# Nanobody design against a cyanophage beta-barrel protein

The target is the cyanophage outer membrane protein-like beta-barrel domain-containing protein.

Target sequence: MKKIALAALALTASATPAFAGPYVESKHEFKGTDEDFSKQVHQGRVGYEWKMGKASPYIEGGLGYSVPDGGEGETFTALEIGSKYKITDSFSAYAKYENIFQKDDTRDWKVELGTKYKF

Starting nanobody, numbered sequentially rather than by an antibody scheme: QVQLQESGGGLVQPGGSLRLSCAASGLTSSYDAMSWYRQAPGKERELVATTFSIVSISQYADSVKGRFTISRDNAKNTVSLQMNSLKPEDTAVYYCNLIKIGSGLVYEYWGQGTQVTVSS

In silico complex, binder last:
Amino acid sequence: MKKIALAALALTASATPAFAGPYVESKHEFKGTDEDFSKQVHQGRVGYEWKMGKASPYIEGGLGYSVPDGGEGETFTALEIGSKYKITDSFSAYAKYENIFQKDDTRDWKVELGTKYKF
Amino acid sequence: QVQLQESGGGLVQPGGSLRLSCAASGLTSSYDAMSWYRQAPGKERELVATTFSIVSISQYADSVKGRFTISRDNAKNTVSLQMNSLKPEDTAVYYCNLIKIGSGLVYEYWGQGTQVTVSS
Repeated sequence: MKKIALAALALTASATPAFAGPYVESKHEFKGTDEDFSKQVHQGRVGYEWKMGKASPYIEGGLGYSVPDGGEGETFTALEIGSKYKITDSFSAYAKYENIFQKDDTRDWKVELGTKYKF
Repeated sequence: QVQLQESGGGLVQPGGSLRLSCAASGLTSSYDAMSWYRQAPGKERELVATTFSIVSISQYADSVKGRFTISRDNAKNTVSLQMNSLKPEDTAVYYCNLIKIGSGLVYEYWGQGTQVTVSS
């Protein structure tokens, strides 16, 4: 009871519901095939997320650095939009559209859709 | 300095339609996301619709799906909200919001709001 009240009190100090807000994140990938290491990829991202009932749409942008094994590193920028959906306590989904902009003006894009059901 | 100007609010009878517009000025480049919010008296501000500049994907609050349509003119940095089949519970001040991501920061801008009243 008292611990919950302290957390609620901290929220009321802003007088603003938490329906939208900025965030930062980092992502670090190490990729390979079988026993062969292929490359590493590192990104720093900033984003903004909304809360629309069961949906949480977001947009994020970032900078990254990709280093292939035995090769020179390349920088890139990223822009992603997406949404998470908590449809029920047991069923969730997401959709996202990611663009990676390479130094040679190549645009690599990905659409990813996912669902999760918890028993 | 980025400024947002809403327009198109007014008084309409239930079942009627209105089209809101939001024009952004002072941008050095295109916006990243634009949204409509609304706030009824005595209630919390709620997100109504969001759209993105780089792709034709829009998200809507459940209470307005099928009735409201957000659209954009990226050359003019303008978004519109077509509101059809209006109900008394749609009565609120409607606010335009703009998000721009740049220089490792998130920038957020708000308009002054435009009143929409649905009453018989």

All structures and binding outcomes described here are computed predictions, not measurements.

## CDR1 near the target's I59

The starting nanobody has no reliably modelled position on the target, so its CDR1 residue D32 has no contacts to assign. Does D32→W undermine its prospects of binding?

No, predicted binding improves greatly, and this variant becomes the current lead. The binder's W32 only grazes the target's I59, which hardly explains so large a gain. Removing a negative charge near a nonpolar surface may matter as much as adding the ring.

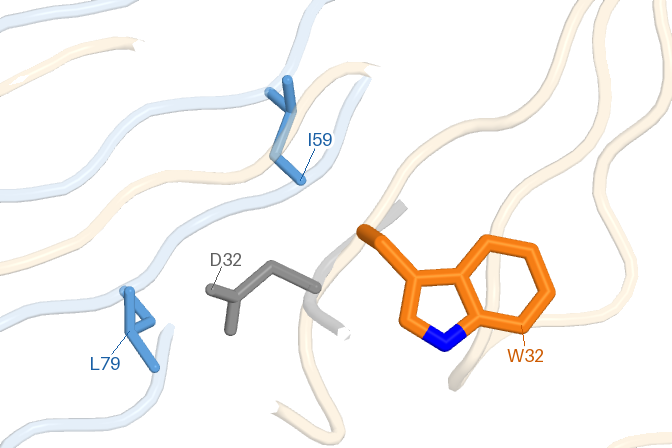
D32→W beside target residues I59 and L79, with the old side chain in gray, the new one in orange and the target's residues in blue. Here and below, any dashes link polar atoms that lie close in one sampled model; the description keeps to bonds found in a majority of the models.

## CDR3, CDR1 and the target strand from V46 to W50

The binder's S103, in CDR3, makes no lasting contact with the target. How should the S103→G variant be ranked against the current lead?

It is predicted to be about level, so the lead stays. Glycine finds no steady partner either, which suggests that the serine side chain contributes little to the interface.

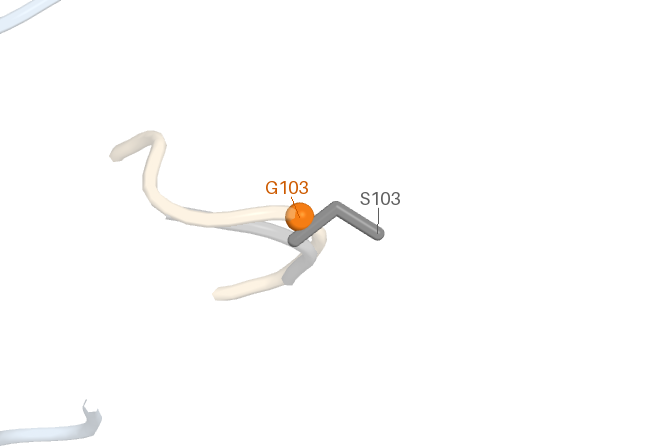
S103→G, with no target residue near enough to be drawn.

Farther along CDR3, E108 forms a hydrogen bond with the target's Y48. Does E108→D sacrifice binding strength?

No, predicted strength is roughly preserved, and the lead keeps E108. Aspartate carries the same charge on a shorter side chain and no longer holds on to the target. The hydrogen bond therefore seems dispensable, perhaps because water can satisfy both partners about as well.

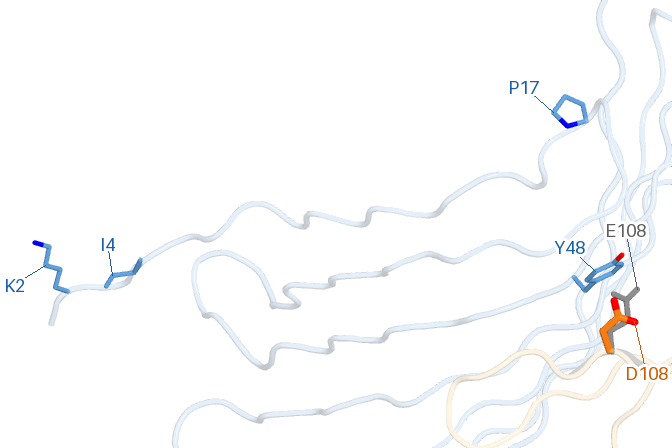
E108→D with target residues K2, I4, P17 and Y48.

In CDR1, S35 is hydrogen-bonded to the target's W50. Does S35→D undermine what the current lead already does well?

Yes, modelled binding is weaker, and serine stays. Aspartate keeps the hydrogen bond and also rests against the target's W50. Nearby, however, the binder's T50 shifts from the target's W50 to M52, and the binder's F52 loses the target's I59. A charge beside this aromatic patch may be costly to bury and may unsettle its neighbors.

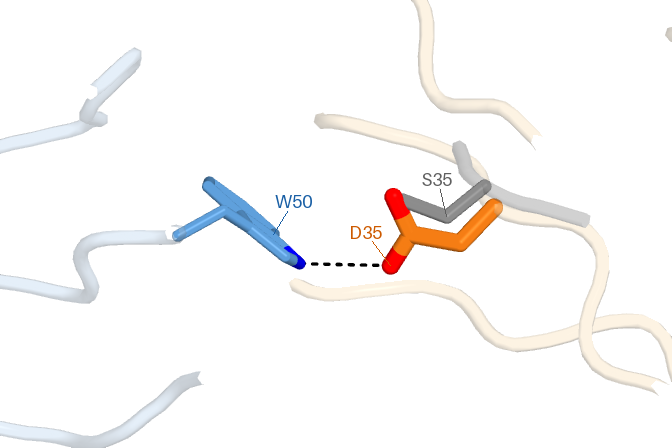
S35→D next to the target's W50.

The binder's V106, in CDR3, lies along the target's V46, G47 and Y48. Where should V106→I rank relative to the current lead?

The prediction puts the two about level, and valine is retained. Isoleucine still meets the target's V46 and G47 but exchanges Y48 for P22. This looks like an even trade between similar branched, nonpolar side chains.

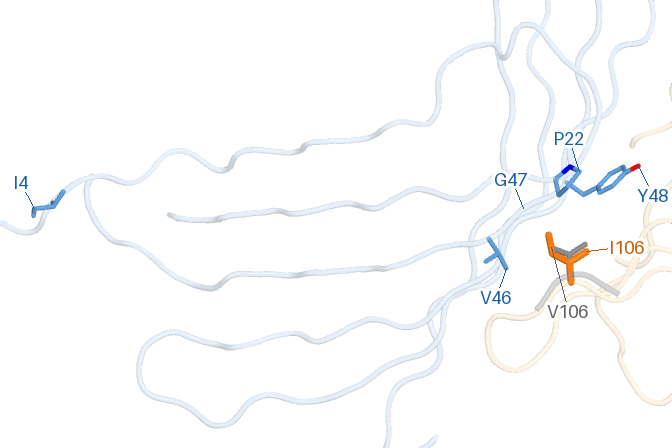
V106→I among target residues I4, P22, V46, G47 and Y48.

## CDR1 and CDR2 along the target strand from L79 to S83

Y31 in CDR1 sits against the target's L79 and F101. Does Y31→W give up binding strength?

No, predicted strength improves, and W31 joins W32 in the current lead. Tryptophan keeps the target's L79, leaves F101, and reaches E80, I81, Y97 and N99. Its larger ring system probably helps by covering more surface across these two strands.

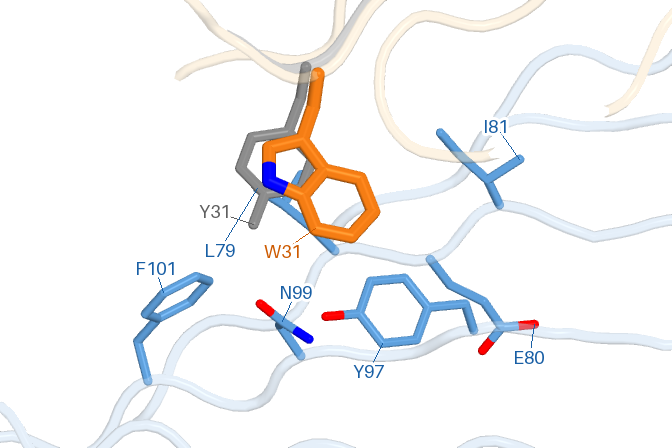
Y31→W with target residues L79, E80, I81, Y97, N99 and F101.

In CDR2, I57 rests on the target's G82 and S83. Does I57→K undermine the current lead's hold on the target?

Yes, predicted binding falls sharply, and the replacement is dropped. The variant cannot be placed with confidence, so its contacts are unknown. Glycine leaves a strand's backbone open to close packing, and a likely explanation is that lysine brings an unpartnered charge to a spot suited to a nonpolar side chain.

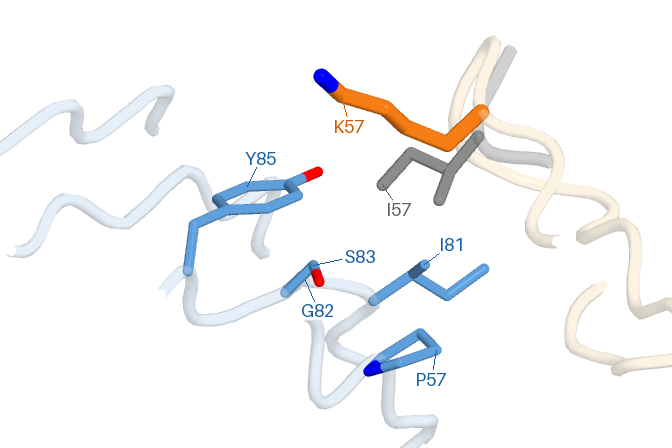
I57→K, with the variant laid onto the earlier design's pose, near target residues P57, I81, G82, S83 and Y85.

## The surface around the target's W50

In CDR3, I99 touches the target's Y48 and W50, I101 covers the target's V46, I59, E60, G61 and L79, and E108 hydrogen-bonds to the target's Y48. How should a variant combining I99→F, I101→H and E108→F be ranked?

Its predicted binding is far below that of the current lead, which stays unchanged. No dependable bound arrangement emerges. Rigid rings may fit poorly where the isoleucines sit, and histidine adds polarity, but this round cannot assign the loss to any one replacement.

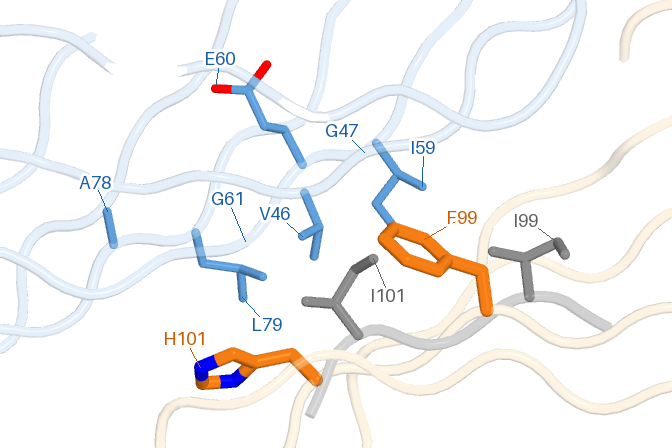
I101→H and I99→F with target residues including V46, I59, E60, G61 and L79.

The binder's S35 offers a small hydroxyl group to the target's W50. Does S35→I sacrifice binding strength?

No, computed strength is about the same, and the lead keeps serine. Isoleucine replaces the hydrogen bond with packing against the target's W50. The binder's T50, Q59 and I99 gain contacts with the target's M52, Y85 and I59, respectively, while the binder's Y37, I57 and Q59 lose the target's W50, G82 and M52. These shifts appear to cancel, so a hydrogen bond from position 35 seems optional.

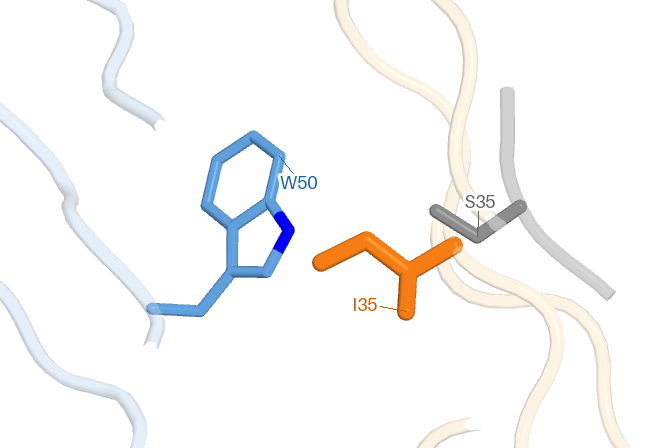
S35→I beside the target's W50.

Does S35→Y, which puts an aromatic ring in place of that same hydrogen-bonding serine, undermine what the current lead does well?

Yes, it is predicted to bind far less well and is set aside. The nanobody no longer takes up a reliable position on the target. Since isoleucine is tolerated, the probable trouble is that tyrosine is too long and rigid for the space beside the target's W50.

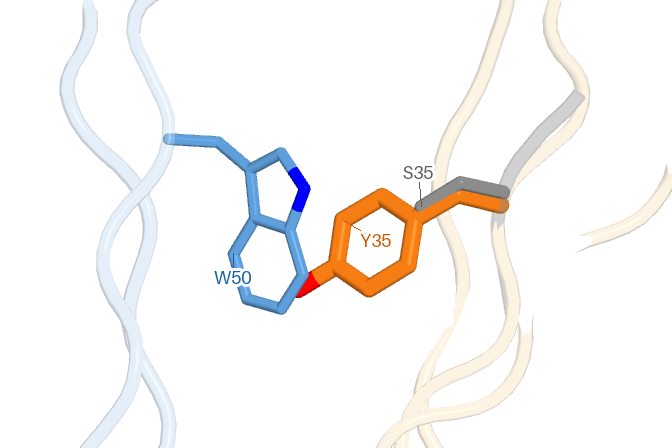
S35→Y with the target's W50.

The binder's T50, in CDR2, also leans on the target's W50. How does T50→S rank against the current lead?

It ranks lower in predicted binding, so threonine stays. Serine only brushes the target's M52 and P57. The binder's S35 also loses its hydrogen bond to the target's W50, and the binder's Q59 leaves the target's A55. Threonine's methyl group probably fills a small space that helps keep this region seated.

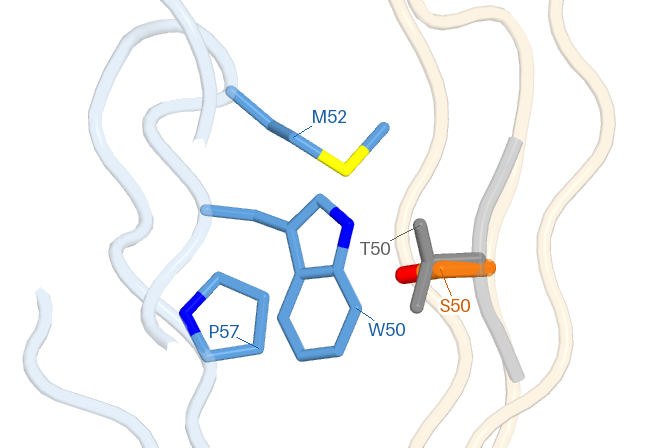
T50→S with target residues W50, M52 and P57.

Q59 in CDR2 lies against the target's M52, A55 and P57. Does Q59→I cost binding strength?

Yes, predicted strength drops, and glutamine is retained. Isoleucine keeps the target's M52 and P57 but not A55, while the binder's F52 and I57 lose the target's Y58 and G82, respectively. A shorter, branched side chain may seat CDR2 less well, even though its nonpolar character suits these neighbors.

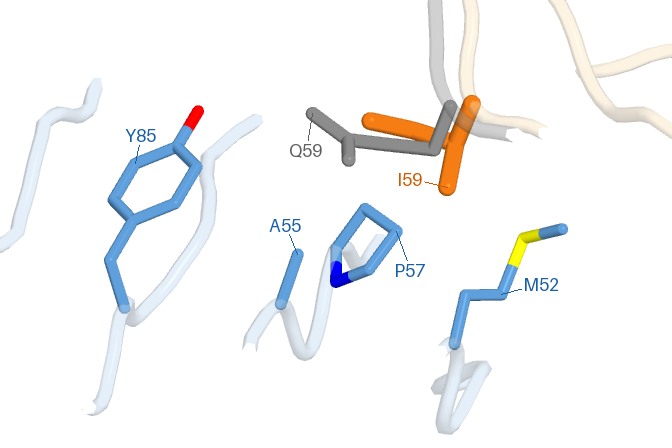
Q59→I near target residues M52, A55, P57 and Y85.

## CDR1 and CDR3 against the target's aromatic side chains

The binder's W31 spans the target's L79, E80, I81, Y97 and N99. Does W31→V undermine the current lead?

Yes, modelled binding is much weaker, and tryptophan stays. Valine reaches only the target's L79, and the binder's I57, Q59 and I101 lose the target's G82, A55 and L79, respectively. Taken with the tyrosine comparison, this suggests that position 31 needs a broad surface, which a small nonpolar side chain cannot supply.

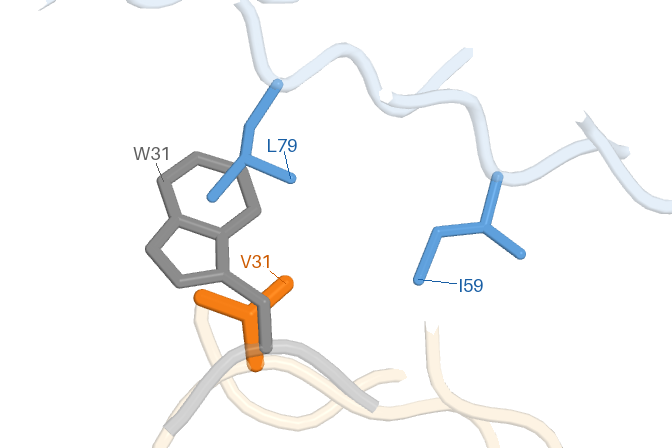
W31→V, with the old binder laid onto the new pose, beside target residues I59 and L79.

In the current lead, S35 still hydrogen-bonds to the target's W50. Where should the S35→K variant be ranked?

Its predicted binding falls below the lead's, and it is not kept. Lysine lies against the target's W50 without the hydrogen bond. The binder's I99 gains the target's I59, but the binder's Y37, I54 and I57 lose the target's W50, I81 and G82, respectively. Together, the replacements at position 35 suggest a site that prefers uncharged side chains of modest size.

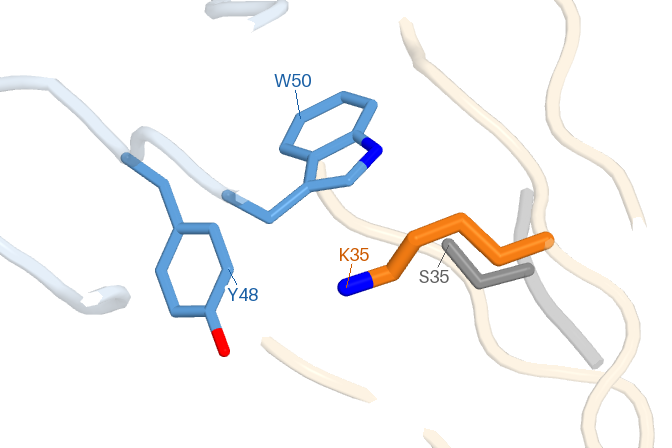
S35→K with target residues Y48 and W50.

I99 in CDR3 nestles against the target's Y48 and W50. Does I99→H sacrifice binding strength?

Yes, a great deal of predicted strength is lost, so isoleucine remains. Histidine touches the same rings, and the binder's L47 gains the target's A18. However, the binder's V106 and E108 both lose the target's Y48, and the binder's I57 loses the target's G82. A flat, polar ring probably suits this site poorly, even when its immediate partners stay the same.

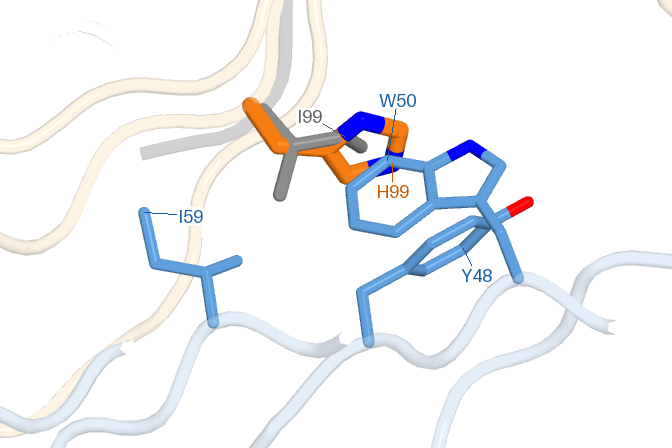
I99→H, with the old binder laid onto the new pose, near target residues Y48, W50 and I59.

## The three loops across the barrel's strands

F52 in CDR2 contacts the target's W50, P57, Y58, I59 and I81. The binder's S35 hydrogen-bonds to that same W50, and its I99 meets the target's Y48 and W50. Do S35→Y, F52→M and I99→F together undermine the current lead?

Yes, the combination is predicted to bind far more weakly, and none of it is carried forward. There is no trustworthy complex from which to read contacts. S35→Y causes a large predicted loss alone and may be sufficient here, which leaves the effects of the other two replacements unresolved.

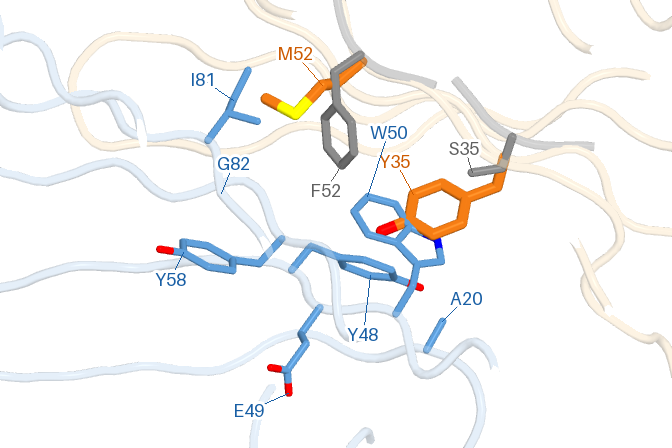
F52→M and S35→Y, with the variant laid onto the earlier design's pose, among target residues including Y48, W50, Y58 and I81.

In CDR2, I54 rests on the target's I81 and Y97, and I57 on the target's G82 and S83. In CDR3, G104 just skims the target's L6 and V46. How should a variant with I54→P, I57→M and G104→L be ranked?

It ranks above the current lead in predicted binding and takes its place. Leucine settles against the target's L6, V46, G62 and L63. Methionine keeps the target's G82 and S83 and adds P57, while proline makes only light contact with the target's I81 and Y97.

Elsewhere, the binder's Y37 gains the target's F19, and its T50 moves from the target's W50 to M52. The binder's S35 loses its hydrogen bond, and its V55 leaves the target's I81. Added nonpolar packing plausibly outweighs these losses, although no replacement can be credited individually.

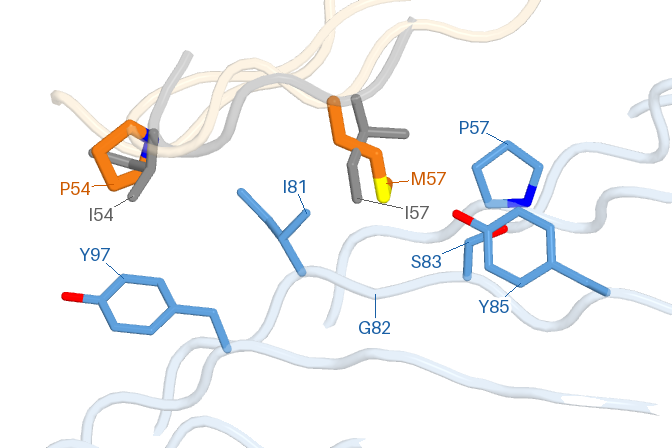
I57→M and I54→P with target residues P57, I81, G82, S83, Y85 and Y97.

The binder's W31 covers the target's L79 to I81, Y97 and N99. Its F52 meets the target's W50, P57 to I59 and I81, and its L104 touches the target's L6, V46, G62 and L63. Does combining W31→Q, F52→W and L104→A sacrifice binding strength?

Yes, predicted strength falls steeply, and the lead is unchanged. The variant has no convincing placement on the target. Glutamine and alanine offer less nonpolar surface, and tryptophan might crowd position 52, but this round does not separate those possibilities.

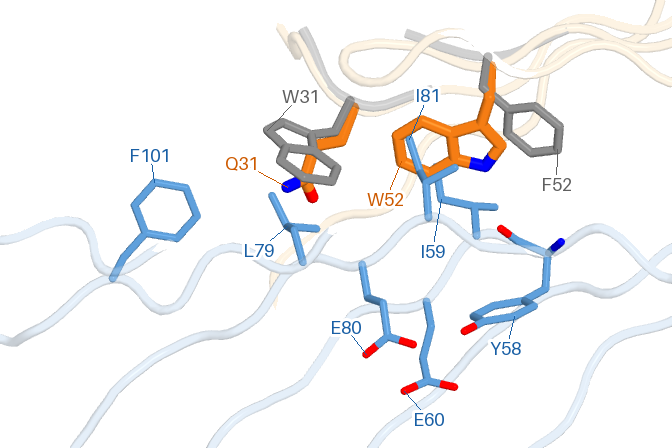
F52→W and W31→Q, with the variant laid onto the earlier design's pose, near target residues including Y58, I59, L79, I81 and F101.

## The whole interface

The best design carries Y31→W, D32→W, I54→P, I57→M and G104→L. It is predicted to bind far better than the starting nanobody, with a confidently modelled interface.

Its sequence is: QVQLQESGGGLVQPGGSLRLSCAASGLTSSWWAMSWYRQAPGKERELVATTFSPVSMSQYADSVKGRFTISRDNAKNTVSLQMNSLKPEDTAVYYCNLIKIGSLLVYEYWGQGTQVTVSS

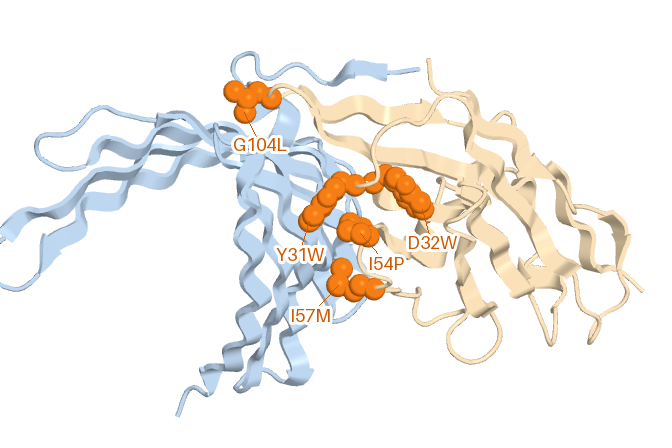
The whole final complex, with the target in pale blue, the binder in pale orange and the side chains that differ from the start as orange spheres.

The predictions favor a binder that spreads well-fitted nonpolar side chains across the target's strands. In CDR1, they prefer a broad aromatic at position 31, facing the target's L79 to I81 and Y97, and tryptophan over aspartate at 32. In CDR2, F52 bridges the target's W50, I59 and I81, while a nonpolar residue at 57 covers the target's G82 and S83. Threonine is preferred to serine at binder position 50, and glutamine to isoleucine at 59.

In CDR3, the favored design places aliphatic side chains at 99, against the target's Y48 and W50, and at 101, 104 and 106, over strand segments that contain glycine. Support for the binder's F52, P54, M57, I101 and L104 comes only from contacts and combined replacements. Conservative changes at 103, 106 and 108 make little predicted difference.

The predictions argue against charge or a large ring at binder position 35, lysine at 57, histidine at 99 and a small side chain at 31. Close, uncharged packing appears to count for more on this surface than keeping any one of the hydrogen bonds tested.